Biochemist: The target is a glutaredoxin domain-containing protein from Actinomycetes: MPDLTRTMSHRDDALRVVMWTKPGCAACARTEKLLTRHDVPVLEEDMTAEILQFAADMGFREAPVVLGVRPDGTSTWWAGLDFTRIAEFVGLARKERDHV

The starting nanobody, numbered sequentially along its chain, is: QVQLQESGGGLVQAGGSLRLSCTTSGLTSSGSVLSWFRQAPGEEREFVGAIEWTGRILDYADSVKGRFTISRDNAKNTFYLQMNSLKTEDTAVYYCAAFDVTLGRSVTSRFYWGQGTQVTVSS

Predicted complex (target, then binder):
């Protein structure tokens, strides 16, 4: 049987974005569209009580709440429509394609 | 099993310094955020500051900016809170906390808390 631990480890290093969203959120829709248009993998999740508490603690006052995971395994959090972060991850996706 | 353990609390005179440690185990996600909170008797828990797993500072509470510094030891599973220029209003139980996101078959997120360490600042 394949070693699922090894598979999970490779996936943990993969470029991707997790977005916690709420219904009717224009910033969420725009963020998702810009990222996916440029081949950034996006996983969408509904807001949970835990994410709402985390956002409150961090001073995040806007949706979406976003976790970006870079190819080197580092990550960053942001909230709301953030063109600087979107551009960063779009650029990382371009680099991933160029190395293949 | 995620575990967080604070240490380094104690009694210190106003104007003094103290360094707290938080030893972590069981954190498996690149998305983890480590943070310090404090709670004085009869008060609500207060955010102090947060650091991303990689060592990037996310925020400090206004009440501690310029006086407190969060850092990570690259060689250890330990994060620190360096507290300088302590004031009597910094007296509290200090908690290390982790917000952990696991990207397995589904996305899960969870808070984990240490037991707390007492800091007492005397005038």

All structures and binding changes here are computed predictions, not lab measurements.

In the first trial, does R56Y+L103F+F111L cost us any binding?

Structural biologist: Yes, predicted binding drops. Binder Tyr56 removes a like charge near target Arg85 but finds no steady partner, while Phe103 reaches target Arg16, Val18 and Leu43. The binder's Leu111 loses target Gln53, and the shifted pose breaks two hydrogen bonds to target Trp77. No single swap can be blamed.

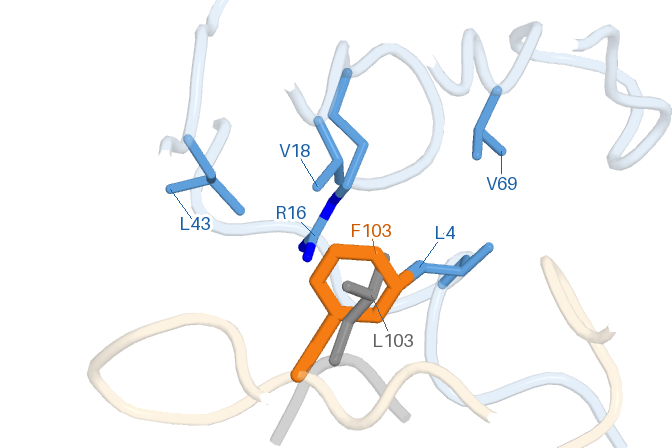
L103F, with the old side chain gray, the new one orange, and target residues including Arg16, Val18 and Leu43 blue. In every panel, a dashed line is a polar contact in that particular model; the text goes by what most predictions agree on, which may be fewer bonds.

Biochemist: What does V107K do to binding?

Structural biologist: Decline, and a steep predicted one. Binder Val107, in CDR3, rests on target Val18, Trp20, Leu43 and Glu45; with lysine, no reliable pose emerges. That mostly greasy patch probably resists a long, charged side chain.

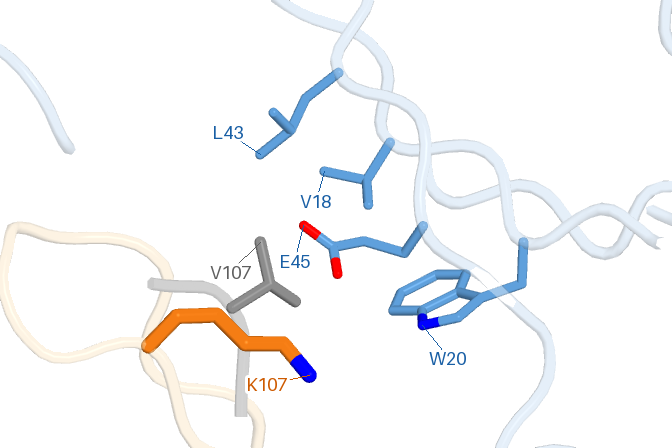
V107K laid onto the earlier pose, beside target Val18, Trp20, Leu43 and Glu45.

Biochemist: Is D59F+V101F+F111Y better or worse than the current lead?

Structural biologist: Worse, as modelled. Binder Phe59 gains packing on target Met58, and Tyr111 hydrogen-bonds to target Asp57. But binder Phe101 loses target Trp20, and the pose moves, costing a hydrogen bond to target Trp77. The ring at 101 may be too bulky.

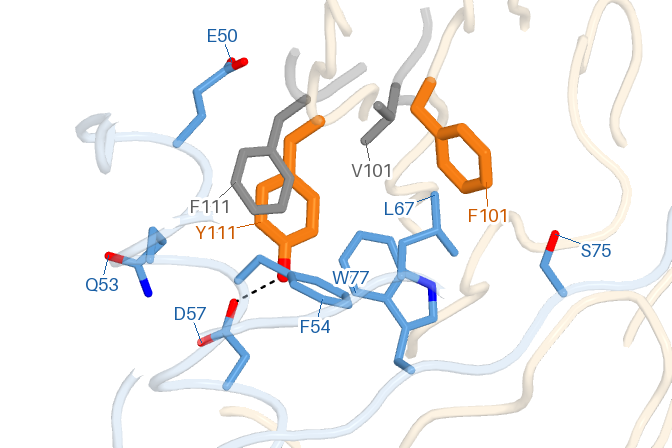
F111Y and V101F with target residues including Phe54, Asp57, Leu67 and Trp77.

Biochemist: Does G104N weaken the interaction?

Structural biologist: Yes, the predicted interaction weakens greatly. Binder Gly104 only grazes target Met8, and asparagine holds no steady contact, so the contacts explain little. CDR3 may need a backbone shape that glycine adopts easily.

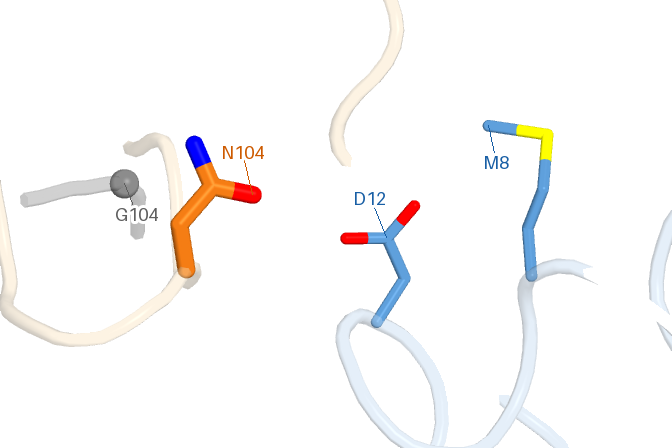
G104N with target Met8 and Asp12.

Biochemist: Does R110K make a better or a worse binder?

Structural biologist: Neither; it stays comparable in the prediction. Binder Arg110 has no steady partner, and lysine keeps the charge while just brushing target Glu50. The starting design remains the current lead.

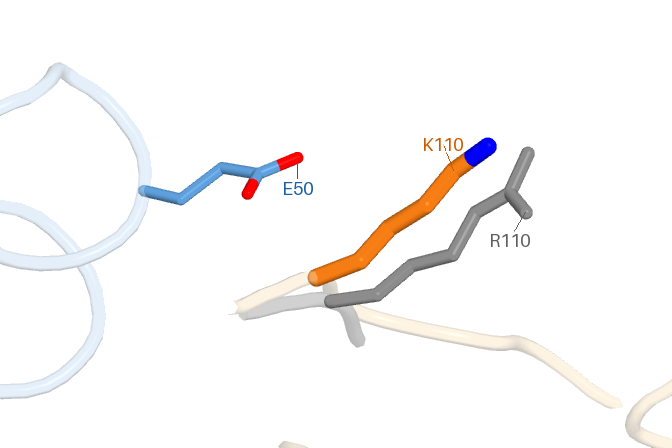
R110K with target Glu50.

Biochemist: Does L58M+V107I+S109A+R110K cost us anything?

Structural biologist: No, it gains predicted binding and becomes the current lead. In CDR2, binder Leu58 touches only the target's Met58, whereas flexible methionine also reaches target Phe60 and Trp77. Binder Ala109 settles against target Ile51, a good nonpolar match, while Ile107 gives up target Trp20. The pose shifts and adds hydrogen bonds. R110K is neutral alone, but I can't divide the credit.

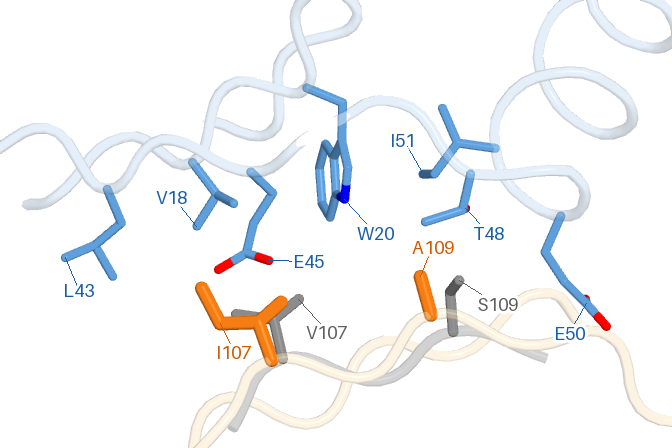
V107I and S109A with target residues including Val18, Trp20, Leu43 and Ile51.

Biochemist: Give me a verdict on S29D+G31Y+S35D+I107W.

Structural biologist: Decline, predicted to be severe, with no trustworthy pose. In CDR1, binder Gly31 bonds through its backbone to target Trp77, and tyrosine might crowd that approach. Tryptophan at binder 107 could overfill its patch, and two added negative charges may not help. Any of these could be responsible.

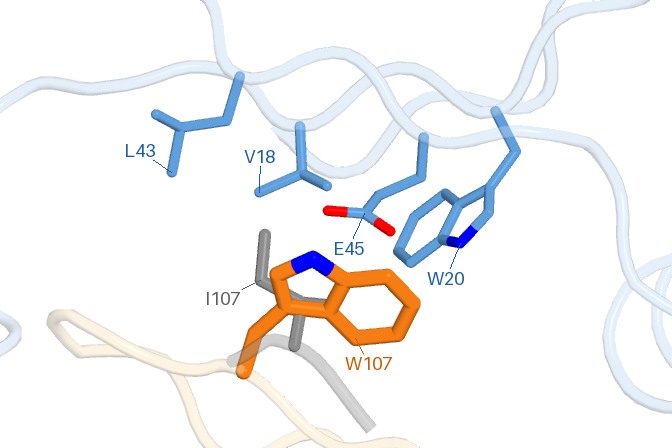
I107W laid onto the earlier pose, beside target Val18, Trp20, Leu43 and Glu45.

Biochemist: Does F99P leave us better or worse off?

Structural biologist: Much worse, by prediction. Binder Phe99 in CDR3 spans target Glu50, Ile51, Phe54 and Trp77; proline keeps only the last two. The pose shifts and CDR1 loses hydrogen bonds. The ring's reach probably matters, though proline may also distort the backbone.

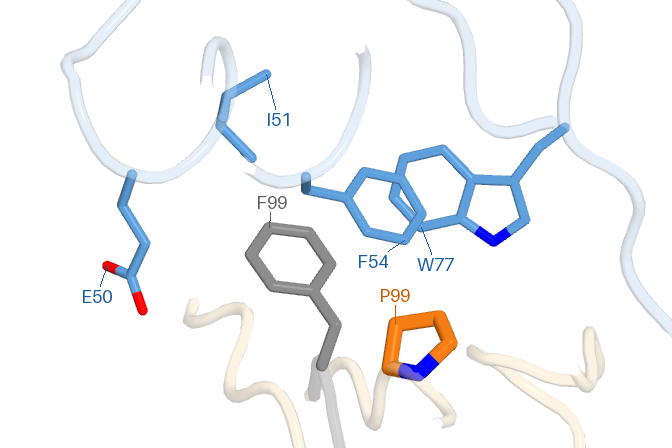
F99P with target Glu50, Ile51, Phe54 and Trp77.

Biochemist: Does F111L alone weaken the interaction?

Structural biologist: Yes, sharply in the model. Binder Phe111 lies against Gln53 and Phe54 on a target helix, with a backbone hydrogen bond to target Glu50. Leucine retains only Phe54, and the pose moves. I infer that this helix face prefers a broad, flat ring.

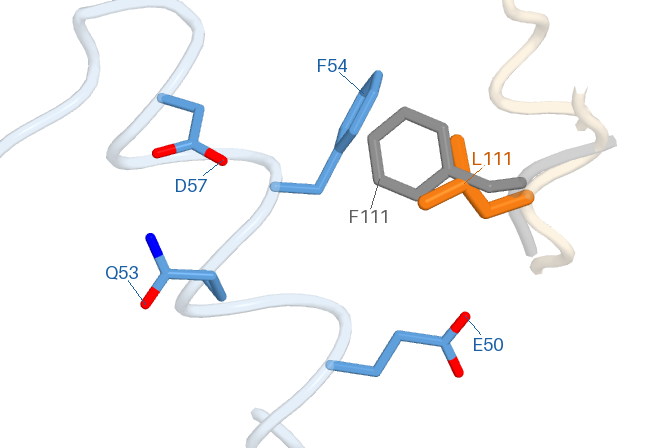
F111L with target Glu50, Gln53, Phe54 and Asp57.

Biochemist: Is S29G+W53Q+F99L+L103Y a better or a worse binder?

Structural biologist: A worse one, computationally. Binder Leu99 loses target Glu50 and Ile51, as proline does, again suggesting that reach matters. Binder Tyr103 meets target Arg16, while Gly29 and Gln53 make no steady contact. Binder Ser30 also loses two hydrogen bonds, so the cause is uncertain.

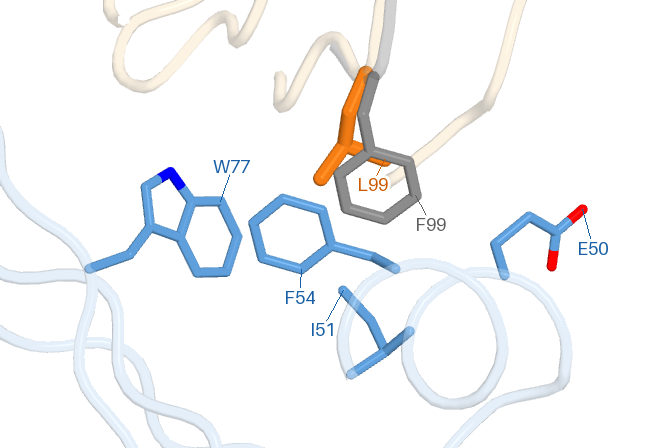
F99L with target Glu50, Ile51, Phe54 and Trp77.

Biochemist: Do we pay anything for S35G+F99Y+L103T?

Structural biologist: Yes, much predicted binding is lost, and no dependable pose remains. The binder's Ser35 and Leu103 make only glancing contacts, which points toward Tyr99 burying a hydroxyl in a largely nonpolar site. Glycine could also loosen the nanobody's fold, so that is tentative.

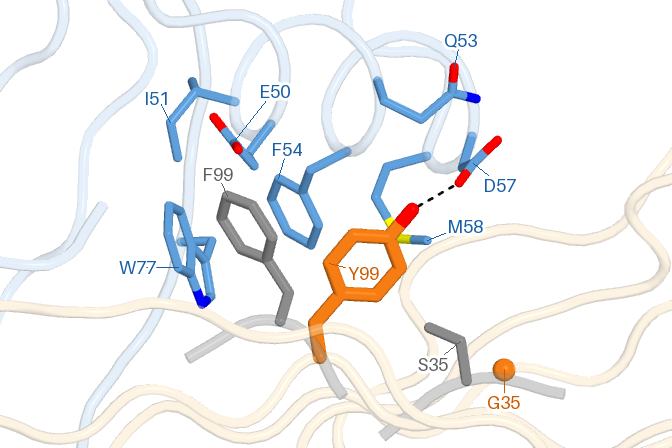
F99Y and S35G with target residues including Ile51, Phe54, Met58 and Trp77.

Biochemist: And a verdict on M58L+I107V+K110Y?

Structural biologist: Decline, a large one as computed. Binder Leu58 gives up target Phe60 and Trp77, Val107 trades target Leu43 for Trp20, and Tyr110 finds no steady partner. Binder Ala109 also comes off target Ile51. This fits a preference for methionine at binder 58 without isolating it.

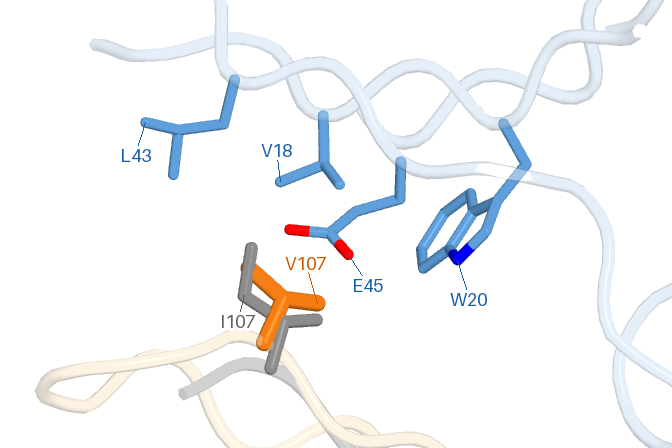
I107V with target Val18, Trp20, Leu43 and Glu45.

Biochemist: Is S30F+L103R+K110R better or worse than the current lead?

Structural biologist: Neither; predicted binding looks about equal. Binder Phe30 exchanges serine's hydrogen bonds to target Gly73 and Ser75 for packing on target Met8 and Val69. Binder Arg103 skims target Asp13 and Leu43, and Arg110 rests on target Glu50. Gains and losses may cancel, and we keep the current lead.

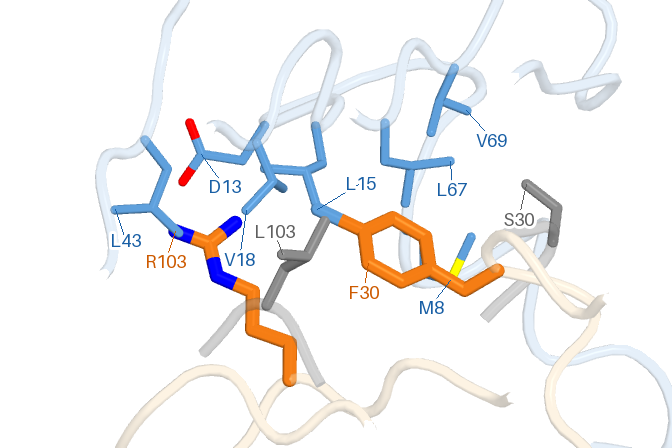
S30F and L103R with target residues including Met8, Asp13, Leu43 and Val69.

Biochemist: Does T54S+D100V+I107V weaken the interaction?

Structural biologist: No, the predicted interaction tightens, and all three swaps carry forward. The contacts don't explain it. Binder Ser54 loses target Thr74, position 100 has no steady contact either way, and Val107 keeps only target Glu45, though Leu103 regains target Val18. Removing the aspartate might help CDR3 settle near an acidic surface.

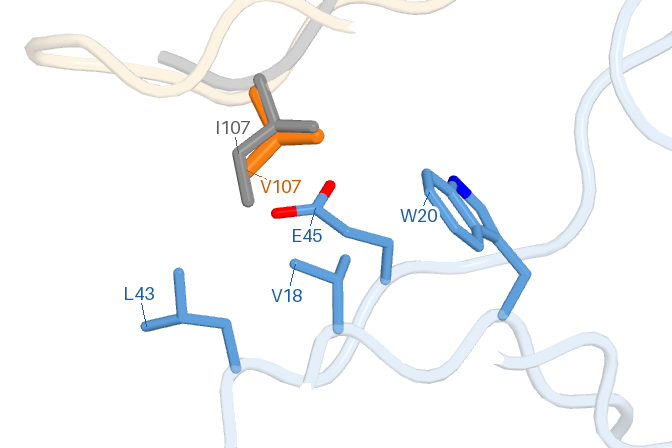
I107V beside target Val18, Trp20, Leu43 and Glu45.

Biochemist: Does F111Y alone give a better or a worse binder?

Structural biologist: A better binder, as predicted, and now the current lead. Binder Tyr111 keeps a ring on target Phe54 and adds a hydrogen bond to target Asp57, which apparently outweighs losing target Glu50 and Gln53. Its earlier loss in combination may reflect the accompanying swaps or the different background.

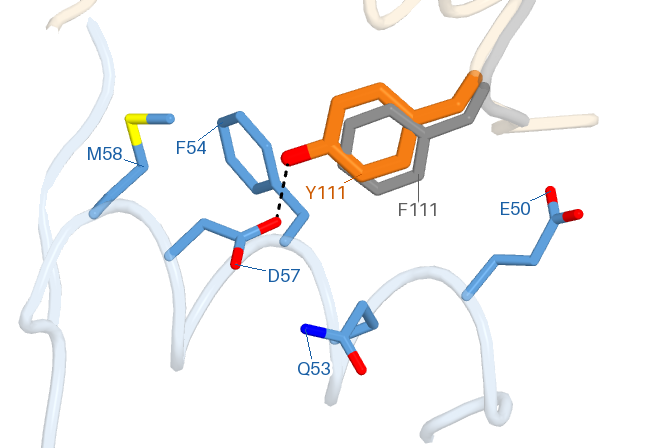
F111Y with target Glu50, Gln53, Phe54, Asp57 and Met58.

Biochemist: Does G31S+E52W+V101Y+A109V cost us binding?

Structural biologist: Yes, heavily in the prediction. Binder Gly31 and Glu52 hydrogen-bond to the target strand running from Ser75 to Trp77, and neither replacement holds a steady contact. Binder Tyr101 bonds to target Ser75 but loses Trp20 and Leu67, while Val109 stays on target Ile51. The pose shifts, plausibly because those strand bonds position the binder.

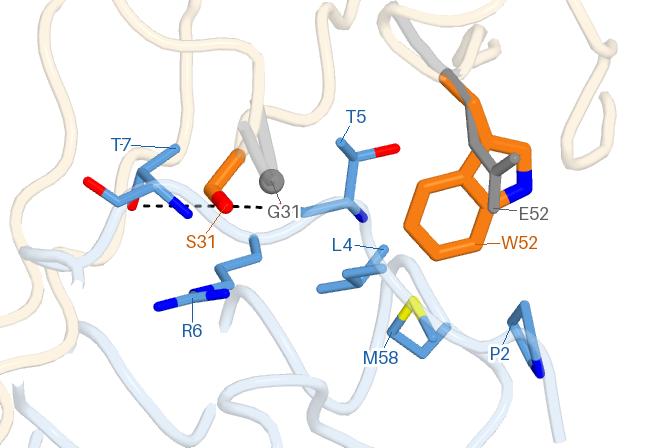
E52W and G31S, with the old binder laid onto the new pose, near target residues including Leu4, Arg6 and Met58.

Biochemist: What about S35R+D59N+V107I+A109I?

Structural biologist: Decline, and the modelled drop is large. Binder Arg35 forms a salt bridge with target Asp57, Asn59 bonds to that residue's backbone, Ile107 adds target Val18, and Ile109 stays on target Ile51. Yet binder Phe37 loses target Asp57, binder Met58 loses target Trp77, and binder Phe99 loses target Glu50. The added bulk may disturb existing packing.

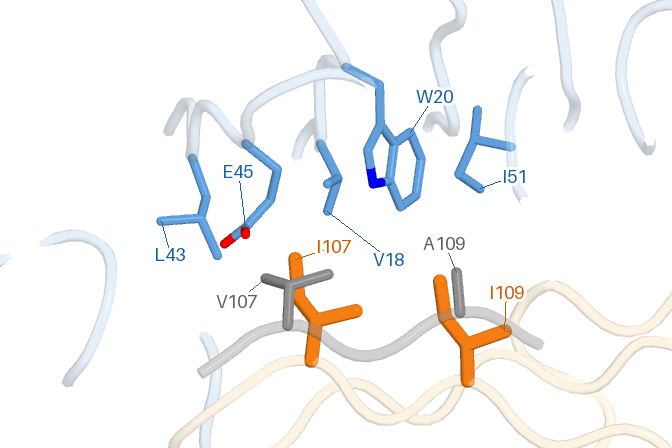
V107I and A109I with target Val18, Trp20, Leu43, Glu45 and Ile51.

Biochemist: Which design comes out best overall?

Structural biologist: The one carrying T54S+L58M+D100V+S109A+R110K+F111Y, with a confidently modelled interface and far better predicted binding than the start: QVQLQESGGGLVQAGGSLRLSCTTSGLTSSGSVLSWFRQAPGEEREFVGAIEWSGRIMDYADSVKGRFTISRDNAKNTFYLQMNSLKTEDTAVYYCAAFVVTLGRSVTAKYYWGQGTQVTVSS

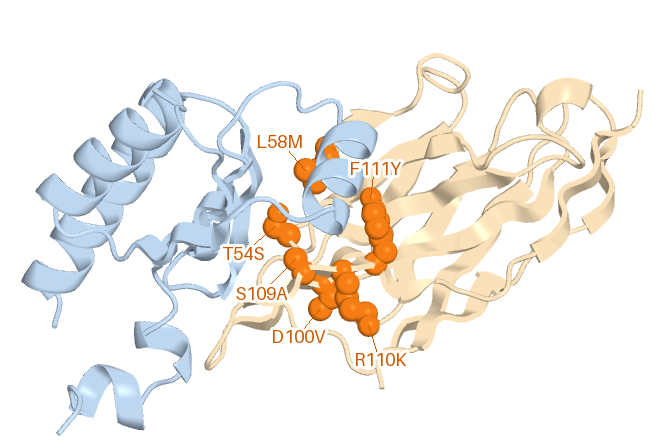
The final complex, target pale blue and binder pale orange, with side chains that differ from the start as orange spheres.

Biochemist: So what does this target want from a binder?

Structural biologist: The predictions favor nonpolar cover over target Ile51, Phe54, Met58 and Trp77, supplied by binder Val33, Phe47, Ala50, Met58, Phe99 and Ala109, with Phe37 against target Asp57. They favor compact Val101 on target Trp20 and Leu67, and valine or isoleucine at binder 107. Binder 111 needs a ring, preferably tyrosine bonding to target Asp57. Keep binder Gly31 and Glu52 for their hydrogen bonds to the target strand, and Gly104, probably for loop shape.

The predictions disfavor lysine at binder 107, proline at 99, leucine at 111 and asparagine at 104. With less certainty, since those swaps come in groups, they also disfavor leucine or tyrosine at 99 and added bulk at 31, 35, 52 and 101.